Reworking a nanobody against a GPW/gp25 family protein

The target is a GPW/gp25 family protein from Kordiimonadales, and the sequence shown may be only one domain of it.

Target sequence: MVTLEEDIVQSLIILLGTTPGERPMRPDYGCDLHRYLFEELDDSLCRYLRNLIQIAINRYEPRIDLNSVEYRADTAIGLIEFDIVYSVRTTSKVGNIVYPLYLEGGQPA

The starting binder is a nanobody, numbered here sequentially along its chain.

Starting binder sequence: QVQLQESGGGLVQAGGSLRLSCAASGSIGSIIARTWYRQAPGKQREWVATMLGDGTTDYASSVEGRFTLSRDNAKNTVYLQMNSLKPEDTAVYYCNLDDDDGEYWGQGTQVTVSS

Computed backbone of the complex, before any changes:
Amino acid sequence: MVTLEEDIVQSLIILLGTTPGERPMRPDYGCDLHRYLFEELDDSLCRYLRNLIQIAINRYEPRIDLNSVEYRADTAIGLIEFDIVYSVRTTSKVGNIVYPLYLEGGQPA
Amino acid sequence: QVQLQESGGGLVQAGGSLRLSCAASGSIGSIIARTWYRQAPGKQREWVATMLGDGTTDYASSVEGRFTLSRDNAKNTVYLQMNSLKPEDTAVYYCNLDDDDGEYWGQGTQVTVSS
């Protein structure tokens, strides 16, 4: 049996990993992070993606109040890690996840 | 350097309306997002609404249908039209701007909704 807190974490991971349009009955559901996989990693991109994450979570995860989305970037490996902190509305417990996004440099396989 | 000035707050009866303004001045870069947050005493800051640089808007479910974002690009100002106000909307409302150089916050404007 999945606890409420575990279900919320799973829901957030699914939400952020879903591209809008993938769900025919919910075409706006998701977060369009993959659109930017080939962009150069810079602070402006990180702030833009942070805003997309905030919007998606606030829109599609009603069981929480989103407290913050912070980011840290490792330009050497093309990684952005989003630290997402939230409060569960029914329990008032604070939760967090770290969501990694690897930007692709177009390297051949 | 960007400065944000909120205005339009005040005391209003439940069911009433207010329009908040957030005017940006200074060396404004390419705007990524303009966001309203609110914070009631003893509570954590709550996201209210965001307008992305392309004009796309989204709202917290608690305010959707009642609050509307708009902008006047000539004045570098975003507006939050708040209709059908409830006592639970009482908070200090903060404006946030992300541009390509940084993130900026206003000082906040008090909104008080009496029953």

Every structure and every effect on binding described here is a computed prediction; none has been measured in a laboratory.

The first mutant carries two mutations in CDR2, L52->M/D58->E. In the starting binder, L52 packs on I55 of the target, while D58 packs on I55 and R59 and forms a salt bridge with R59. L52->M/D58->E is predicted to improve binding, so both mutations are carried forward and this mutant becomes the current lead. M52 now packs on Y48 and N51 of the target as well as I55, and E58 keeps both its salt bridge with R59 and its packing on I55. The backbone of G102, in CDR3, also gains a hydrogen bond to R47. The longer, flexible methionine probably helps by covering more of the target's helix, but the two mutations arrive together and their shares cannot be separated.

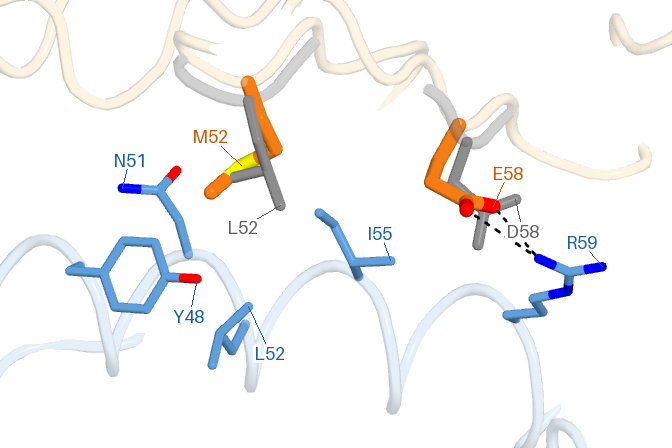
Close-up of L52->M/D58->E, with the old side chains in gray, the new ones in orange and the target's Y48, N51, L52, I55 and R59 in blue. Throughout, dashed lines are the polar contacts of just the one model drawn; only those that persist from model to model count as bonds in the text.

The next mutation is I32->W, in CDR1. I32 is a medium-sized hydrophobic residue that packs on S44, R47 and Y48 of the target. Assessed by prediction, I32->W makes a binder that falls far behind the current lead, and I32 stays. The model does not settle on a reliable placement for this mutant, so there are no new contacts to interpret. Tryptophan is just as willing as isoleucine to leave water, so the likelier problem is its size: the space beside S44 and Y48 may not admit so large a ring system.

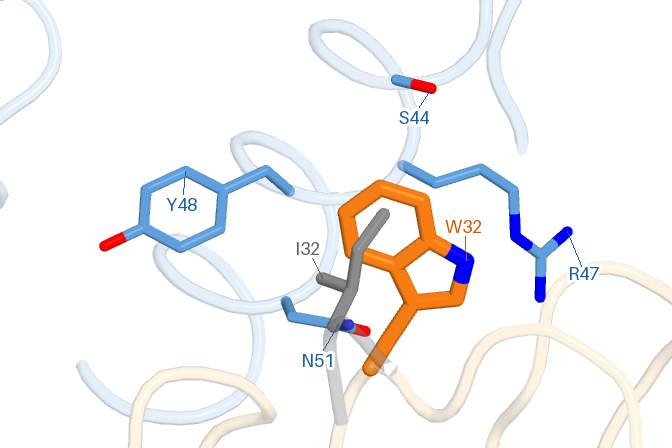
Close-up of I32->W, with the target's S44, R47, Y48 and N51.

A33->H/G102->Q changes one residue in CDR1 and one in CDR3. A33 packs its small side chain on N51 of the target, and G102 offers its backbone for a hydrogen bond to R47. Probably, A33->H/G102->Q leaves the binder holding the target much less tightly, and neither mutation is kept. The predicted placement is again unreliable, so the fate of the two old contacts cannot be read. Histidine is much bulkier than alanine and glutamine much bulkier than glycine, so either could be crowding the interface, and this mutant alone does not say which.

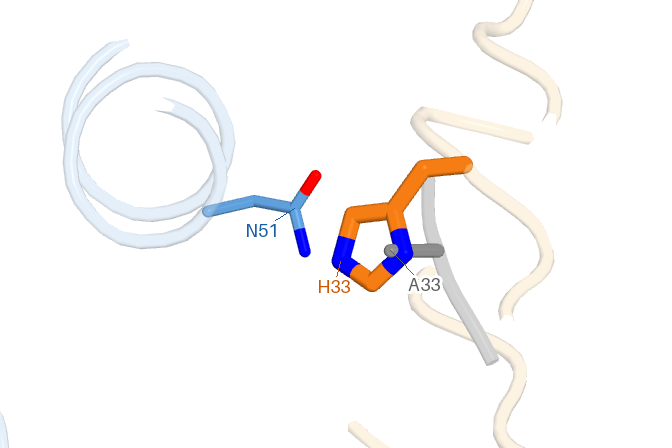
Close-up of the A33->H mutation from this double mutant, with the target's N51.

G102->P returns to the same CDR3 glycine on its own. In the current lead, the G102 backbone is hydrogen-bonded to R47. G102->P is predicted to weaken binding severely, and the glycine stays. P102 makes only a slight contact with R47. Around it, D98 gains a salt bridge with R47 and the D101 backbone gains a hydrogen bond to the same residue, but the D100 backbone loses its own bond there and A33 no longer packs on N51. Proline is the most rigid of the residues, and it may hold the loop in a shape that suits the neighbouring contacts badly.

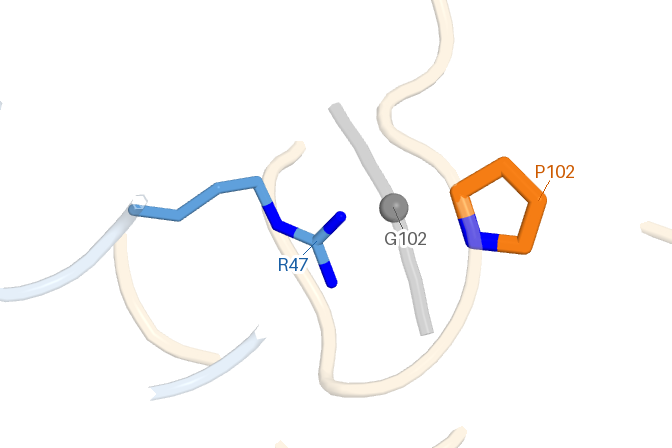
Close-up of G102->P, with the target's R47.

A33->H is now tried without any partner. The alanine it replaces packs on N51 of the target. Assessed by prediction, A33->H gives a binder that does far worse than the current lead, and A33 stays. Once more no dependable placement emerges. The comparison is still useful: histidine at position 33 is enough by itself to cause a large predicted loss, most likely because of its bulk. The effect of G102->Q in the earlier double mutant remains unknown.

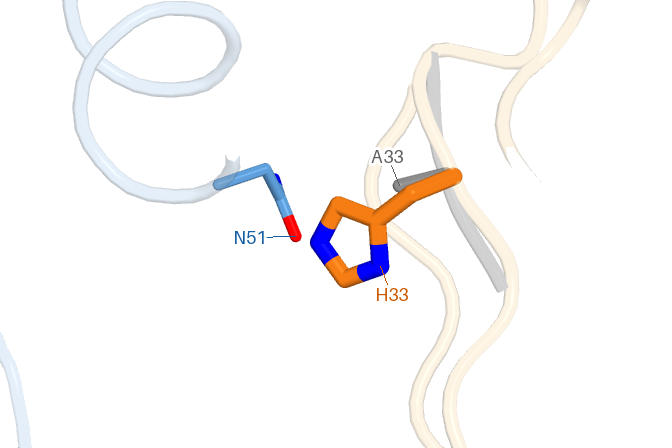
Close-up of A33->H laid onto the earlier design's pose, with the target's N51.

D98->L replaces an acidic residue in CDR3 with a hydrophobic one of similar size. D98 is among the busiest residues in the interface: it packs on R47, forms a salt bridge with R50 and hydrogen-bonds to N51, all on the target. Probably, D98->L leaves the binder gripping the target far less tightly, and D98 stays. No trustworthy placement is found for the mutant. The likely reason is charge, since leucine can neither pair with the positive R50 nor form a side-chain hydrogen bond to N51.

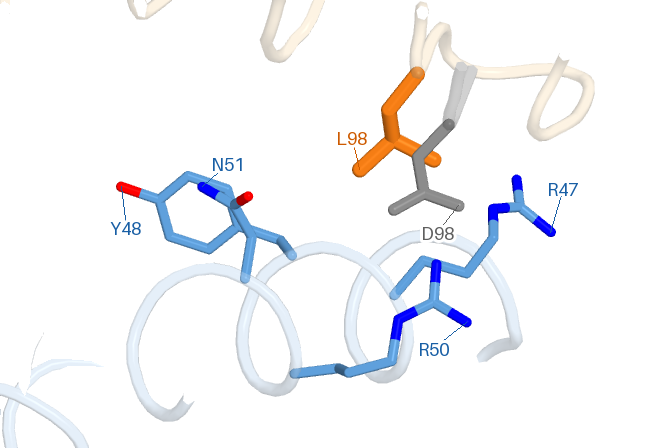
Close-up of D98->L, with the target's R47, Y48, R50 and N51.

E103->Y alters another acidic CDR3 residue. E103 forms a salt bridge with R50 of the target, although it also sits near E70, a target residue of the same charge. E103->Y is predicted to weaken binding, by a plain margin rather than a drastic one, and E103 stays. Y103 only grazes R47, R50 and Q54, and the whole binder shifts on the target. The framework residue W47 gains packing on I55 and R59, and Q44 gains packing on D65, but Y37 loses its hydrogen bond to Q54 and M52 loses its packing on I55. Giving up a negative charge opposite R50 probably costs more than is gained by moving it away from E70.

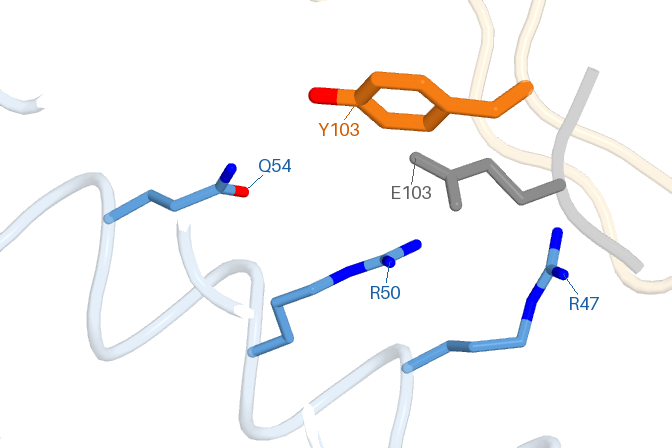
Close-up of E103->Y, with the target's R47, R50 and Q54.

A33->N/D99->T pairs a CDR1 mutation with one in CDR3. A33 packs on N51 of the target, and the backbone of D99 hydrogen-bonds to R47. Assessed by prediction, A33->N/D99->T produces a binder far inferior to the current lead, and both original residues stay. The model gives no reliable placement, so the contacts offer no explanation. Asparagine is larger and more polar than alanine, while threonine removes a negative charge near the positive R47. Either change could matter, and the pair does not reveal which one does.

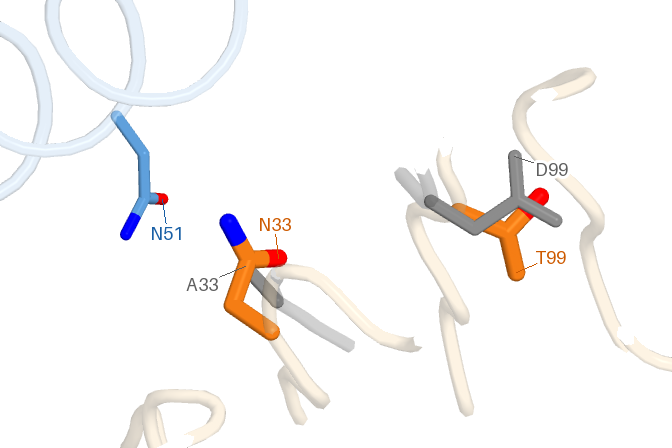
Close-up of A33->N/D99->T, with the target's N51.

E58->M tests one of the CDR2 residues introduced in the first mutant. E58 packs on I55 of the target and forms a salt bridge with R59. Probably, E58->M leaves the binder attached to the target much less tightly, and E58 stays. This time the contacts are readable: M58 still packs on I55, but the salt bridge with R59 is gone. Since the hydrophobic contact survives and the charged one does not, the lost charge is the likeliest cause. A negative side chain here appears to be worth more than a greasy one of similar length.

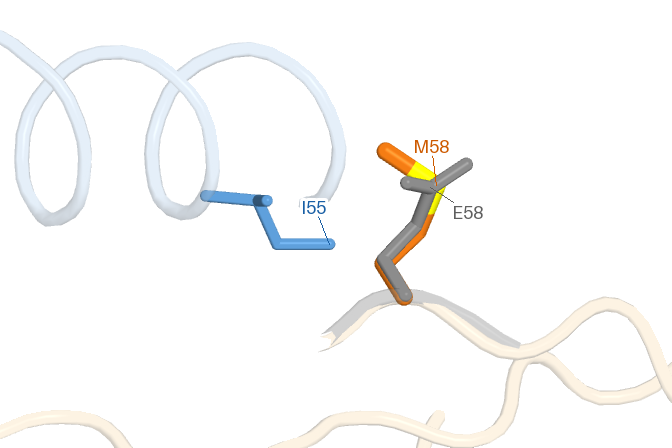
Close-up of E58->M, with the old binder laid onto the new pose and the target's I55 shown.

A33->M places a long, flexible hydrophobic side chain in CDR1. The alanine it replaces packs on N51 of the target. A33->M is predicted to weaken binding by a large margin, and A33 stays. The mutant has no dependable placement. Methionine is neither charged nor strongly polar, so this result suggests that the trouble with larger residues at position 33 is not merely one of polarity. Size is the simpler explanation.

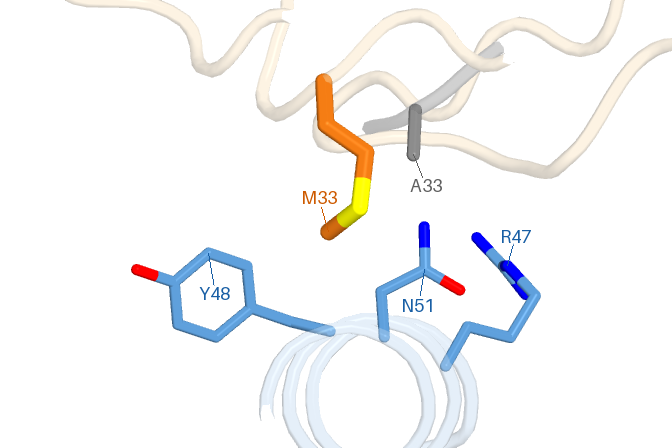
Close-up of A33->M, with the target's R47, Y48 and N51.

T50->D puts an acidic residue into CDR2. In the current lead, T50 makes only a slight contact with N51 of the target, so little seems to be at stake. Assessed by prediction, T50->D nonetheless yields a binder that trails the current lead by a wide margin, and T50 stays. The placement is unreliable and shows no new contacts. Aspartate is close to threonine in size but carries a charge, and that charge may be poorly tolerated at a spot where the binder has no positive partner to meet. A residue with few contacts is not necessarily free to change.

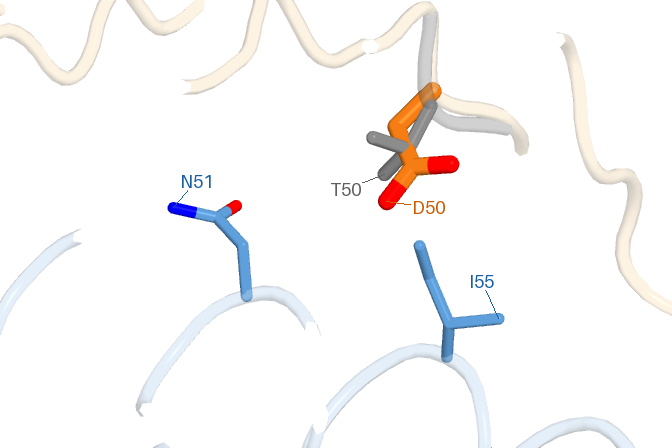
Close-up of T50->D laid onto the earlier design's pose, with the target's N51 and I55.

A33->V is a much smaller step, adding only a little hydrophobic bulk to the CDR1 alanine that packs on N51. Probably, A33->V leaves the binder holding the target far less tightly, and A33 stays. V33 still packs on N51, and other contacts even appear: W47 packs on I55, E64 forms a salt bridge with R59, and D98 forms one with R47. Against these, I32 loses its packing on R47 and M52 its packing on N51. This list does not account for so large a predicted loss, though the added bulk may be disturbing a close fit.

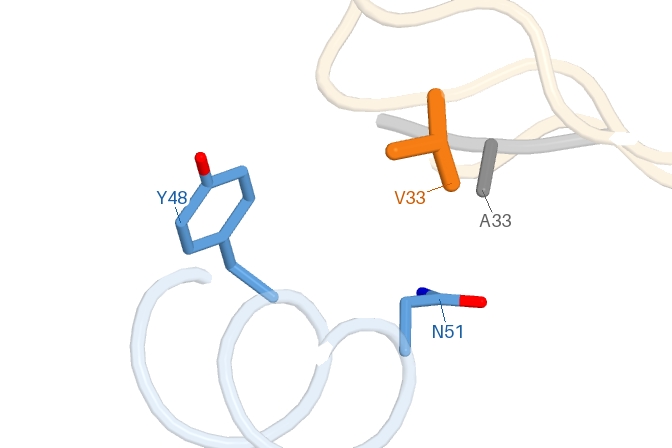
Close-up of A33->V, with the target's Y48 and N51.

G102->F places a large aromatic residue at the CDR3 glycine, whose backbone hydrogen-bonds to R47 in the current lead. G102->F is predicted to improve binding, so F102 is carried forward and this mutant becomes the current lead. The gain is not obvious from the contacts. F102 makes only a slight contact with R47, the old backbone hydrogen bond is gone, the D100 backbone loses its bond to R47, and I32 no longer packs on that residue. In return, D98 gains a salt bridge with R47. The result does show that the bond made by G102 is dispensable, so its loss cannot by itself explain the poor showing of proline here.

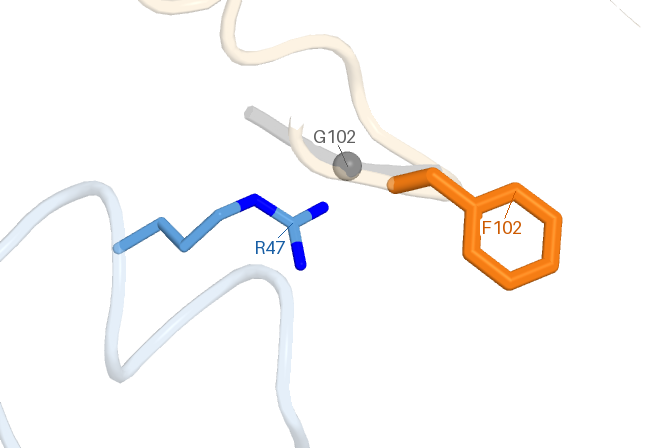
Close-up of G102->F, with the target's R47.

D98->T/D101->G alters two acidic CDR3 residues together. In the current lead, D98 packs on R47, forms salt bridges with R47 and R50, and hydrogen-bonds to N51, while D101 bonds to R47 through its backbone. Assessed by prediction, D98->T/D101->G makes a binder that lags far behind the current lead, and both aspartates stay. T98 still packs on R47 and hydrogen-bonds to R50, but both salt bridges and the bond to N51 are lost. G101 keeps its backbone bond. Farther away, W47 loses its contacts with L66 and N67, and E58 its hydrogen bond to N58. The missing charge at position 98 is a likely contributor, in keeping with the leucine result, but the share due to D101->G is not isolated.

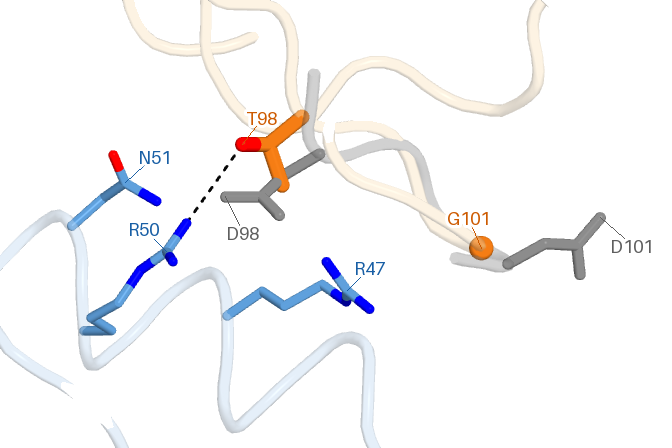
Close-up of D98->T/D101->G, with the target's R47, R50 and N51.

A33->G trims the CDR1 alanine instead of enlarging it, removing the methyl group that packs on N51. Probably, A33->G leaves the binder bound to the target much less tightly, and A33 stays. G33 hardly meets N51, and the framework residue W47 loses its packing on L66. Glycine has no side chain to fill the space, and it also makes the backbone more flexible; either effect could contribute.

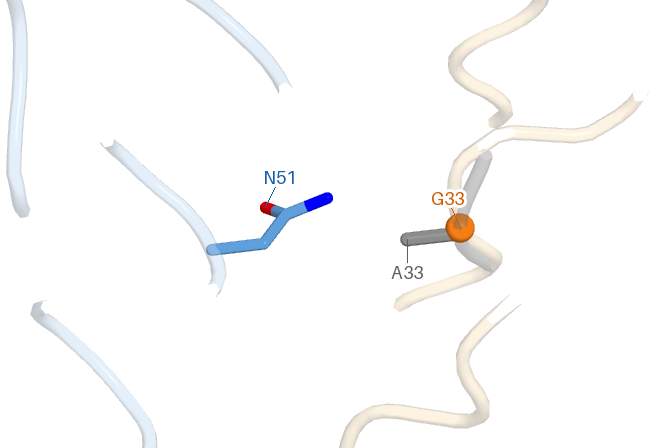
Close-up of A33->G, with the target's N51.

N96->Q lengthens a polar CDR3 side chain. N96 has no steady contact with the target. N96->Q is predicted to improve binding, so Q96 is carried forward and this mutant becomes the current lead. Q96 makes only a slight contact with R50. Elsewhere, I32 regains its packing on R47 and the D100 backbone regains its hydrogen bond to that residue, while D98 gives up its salt bridge with R47 but keeps the one with R50. Glutamine has the same chemistry as asparagine with a longer reach, yet so light a touch does not clearly explain the gain.

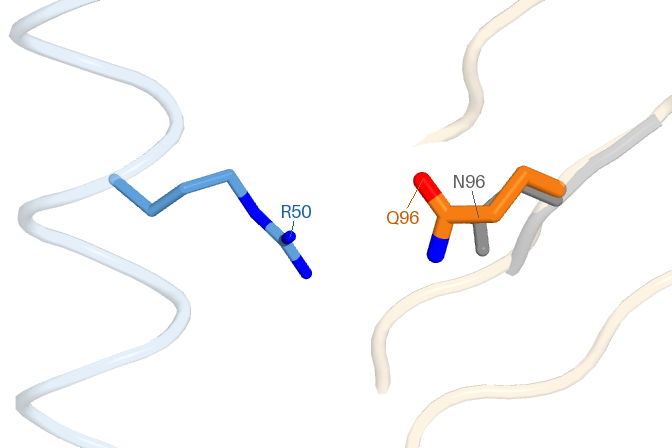
Close-up of N96->Q, with the target's R50.

With no further mutants to compare, this is the best design overall. It differs from the starting binder by L52->M, D58->E, N96->Q and G102->F, and it is predicted to bind far better than that starting point.

Final binder sequence: QVQLQESGGGLVQAGGSLRLSCAASGSIGSIIARTWYRQAPGKQREWVATMMGDGTTEYASSVEGRFTLSRDNAKNTVYLQMNSLKPEDTAVYYCQLDDDDFEYWGQGTQVTVSS

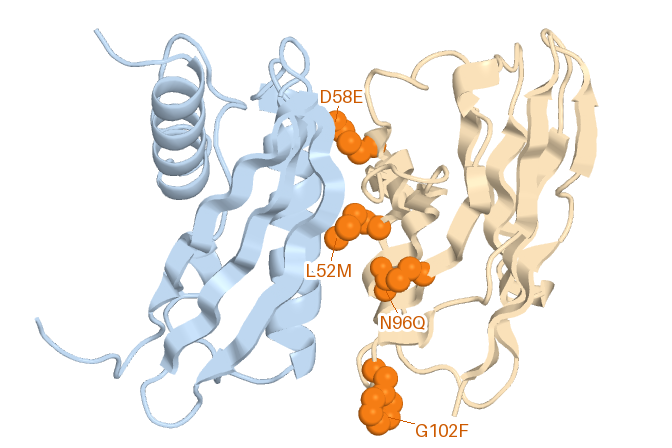
The whole final complex, with the target in pale blue, the binder in pale orange and the side chains that differ from the start as orange spheres.

What the predictions favor on this target is a binder that sets negative charge against a positively charged helical surface and fits closely between the charges. At position 98, aspartate answers R50 and N51; both leucine and threonine do far worse, although threonine is tested only alongside D101->G. At 103, glutamate facing R50 is preferred to tyrosine. At 58, an acidic residue should meet R59, since methionine keeps the contact with I55 and still loses badly. The backbones of D99, D100 and D101 add hydrogen bonds to R47, so the shape of CDR3 deserves protection, and proline at 102 is best avoided. Phenylalanine is favored there, for reasons the contacts leave unclear, as they do for glutamine at 96.

The hydrophobic positions need the right size as much as the right character. Position 32 favors isoleucine against S44, R47 and Y48, and tryptophan is to be avoided. Position 52 suits methionine, which spans Y48, N51 and I55, though its benefit is seen only together with D58->E. Position 33 is the strictest: alanine beside N51 is favored over glycine, valine, methionine and histidine, each tried alone, and asparagine also does badly in a double mutant. Position 50 should not receive an acidic residue, even though its threonine touches little. Negative charge helps this binder where an arginine waits for it, not wherever it can be placed.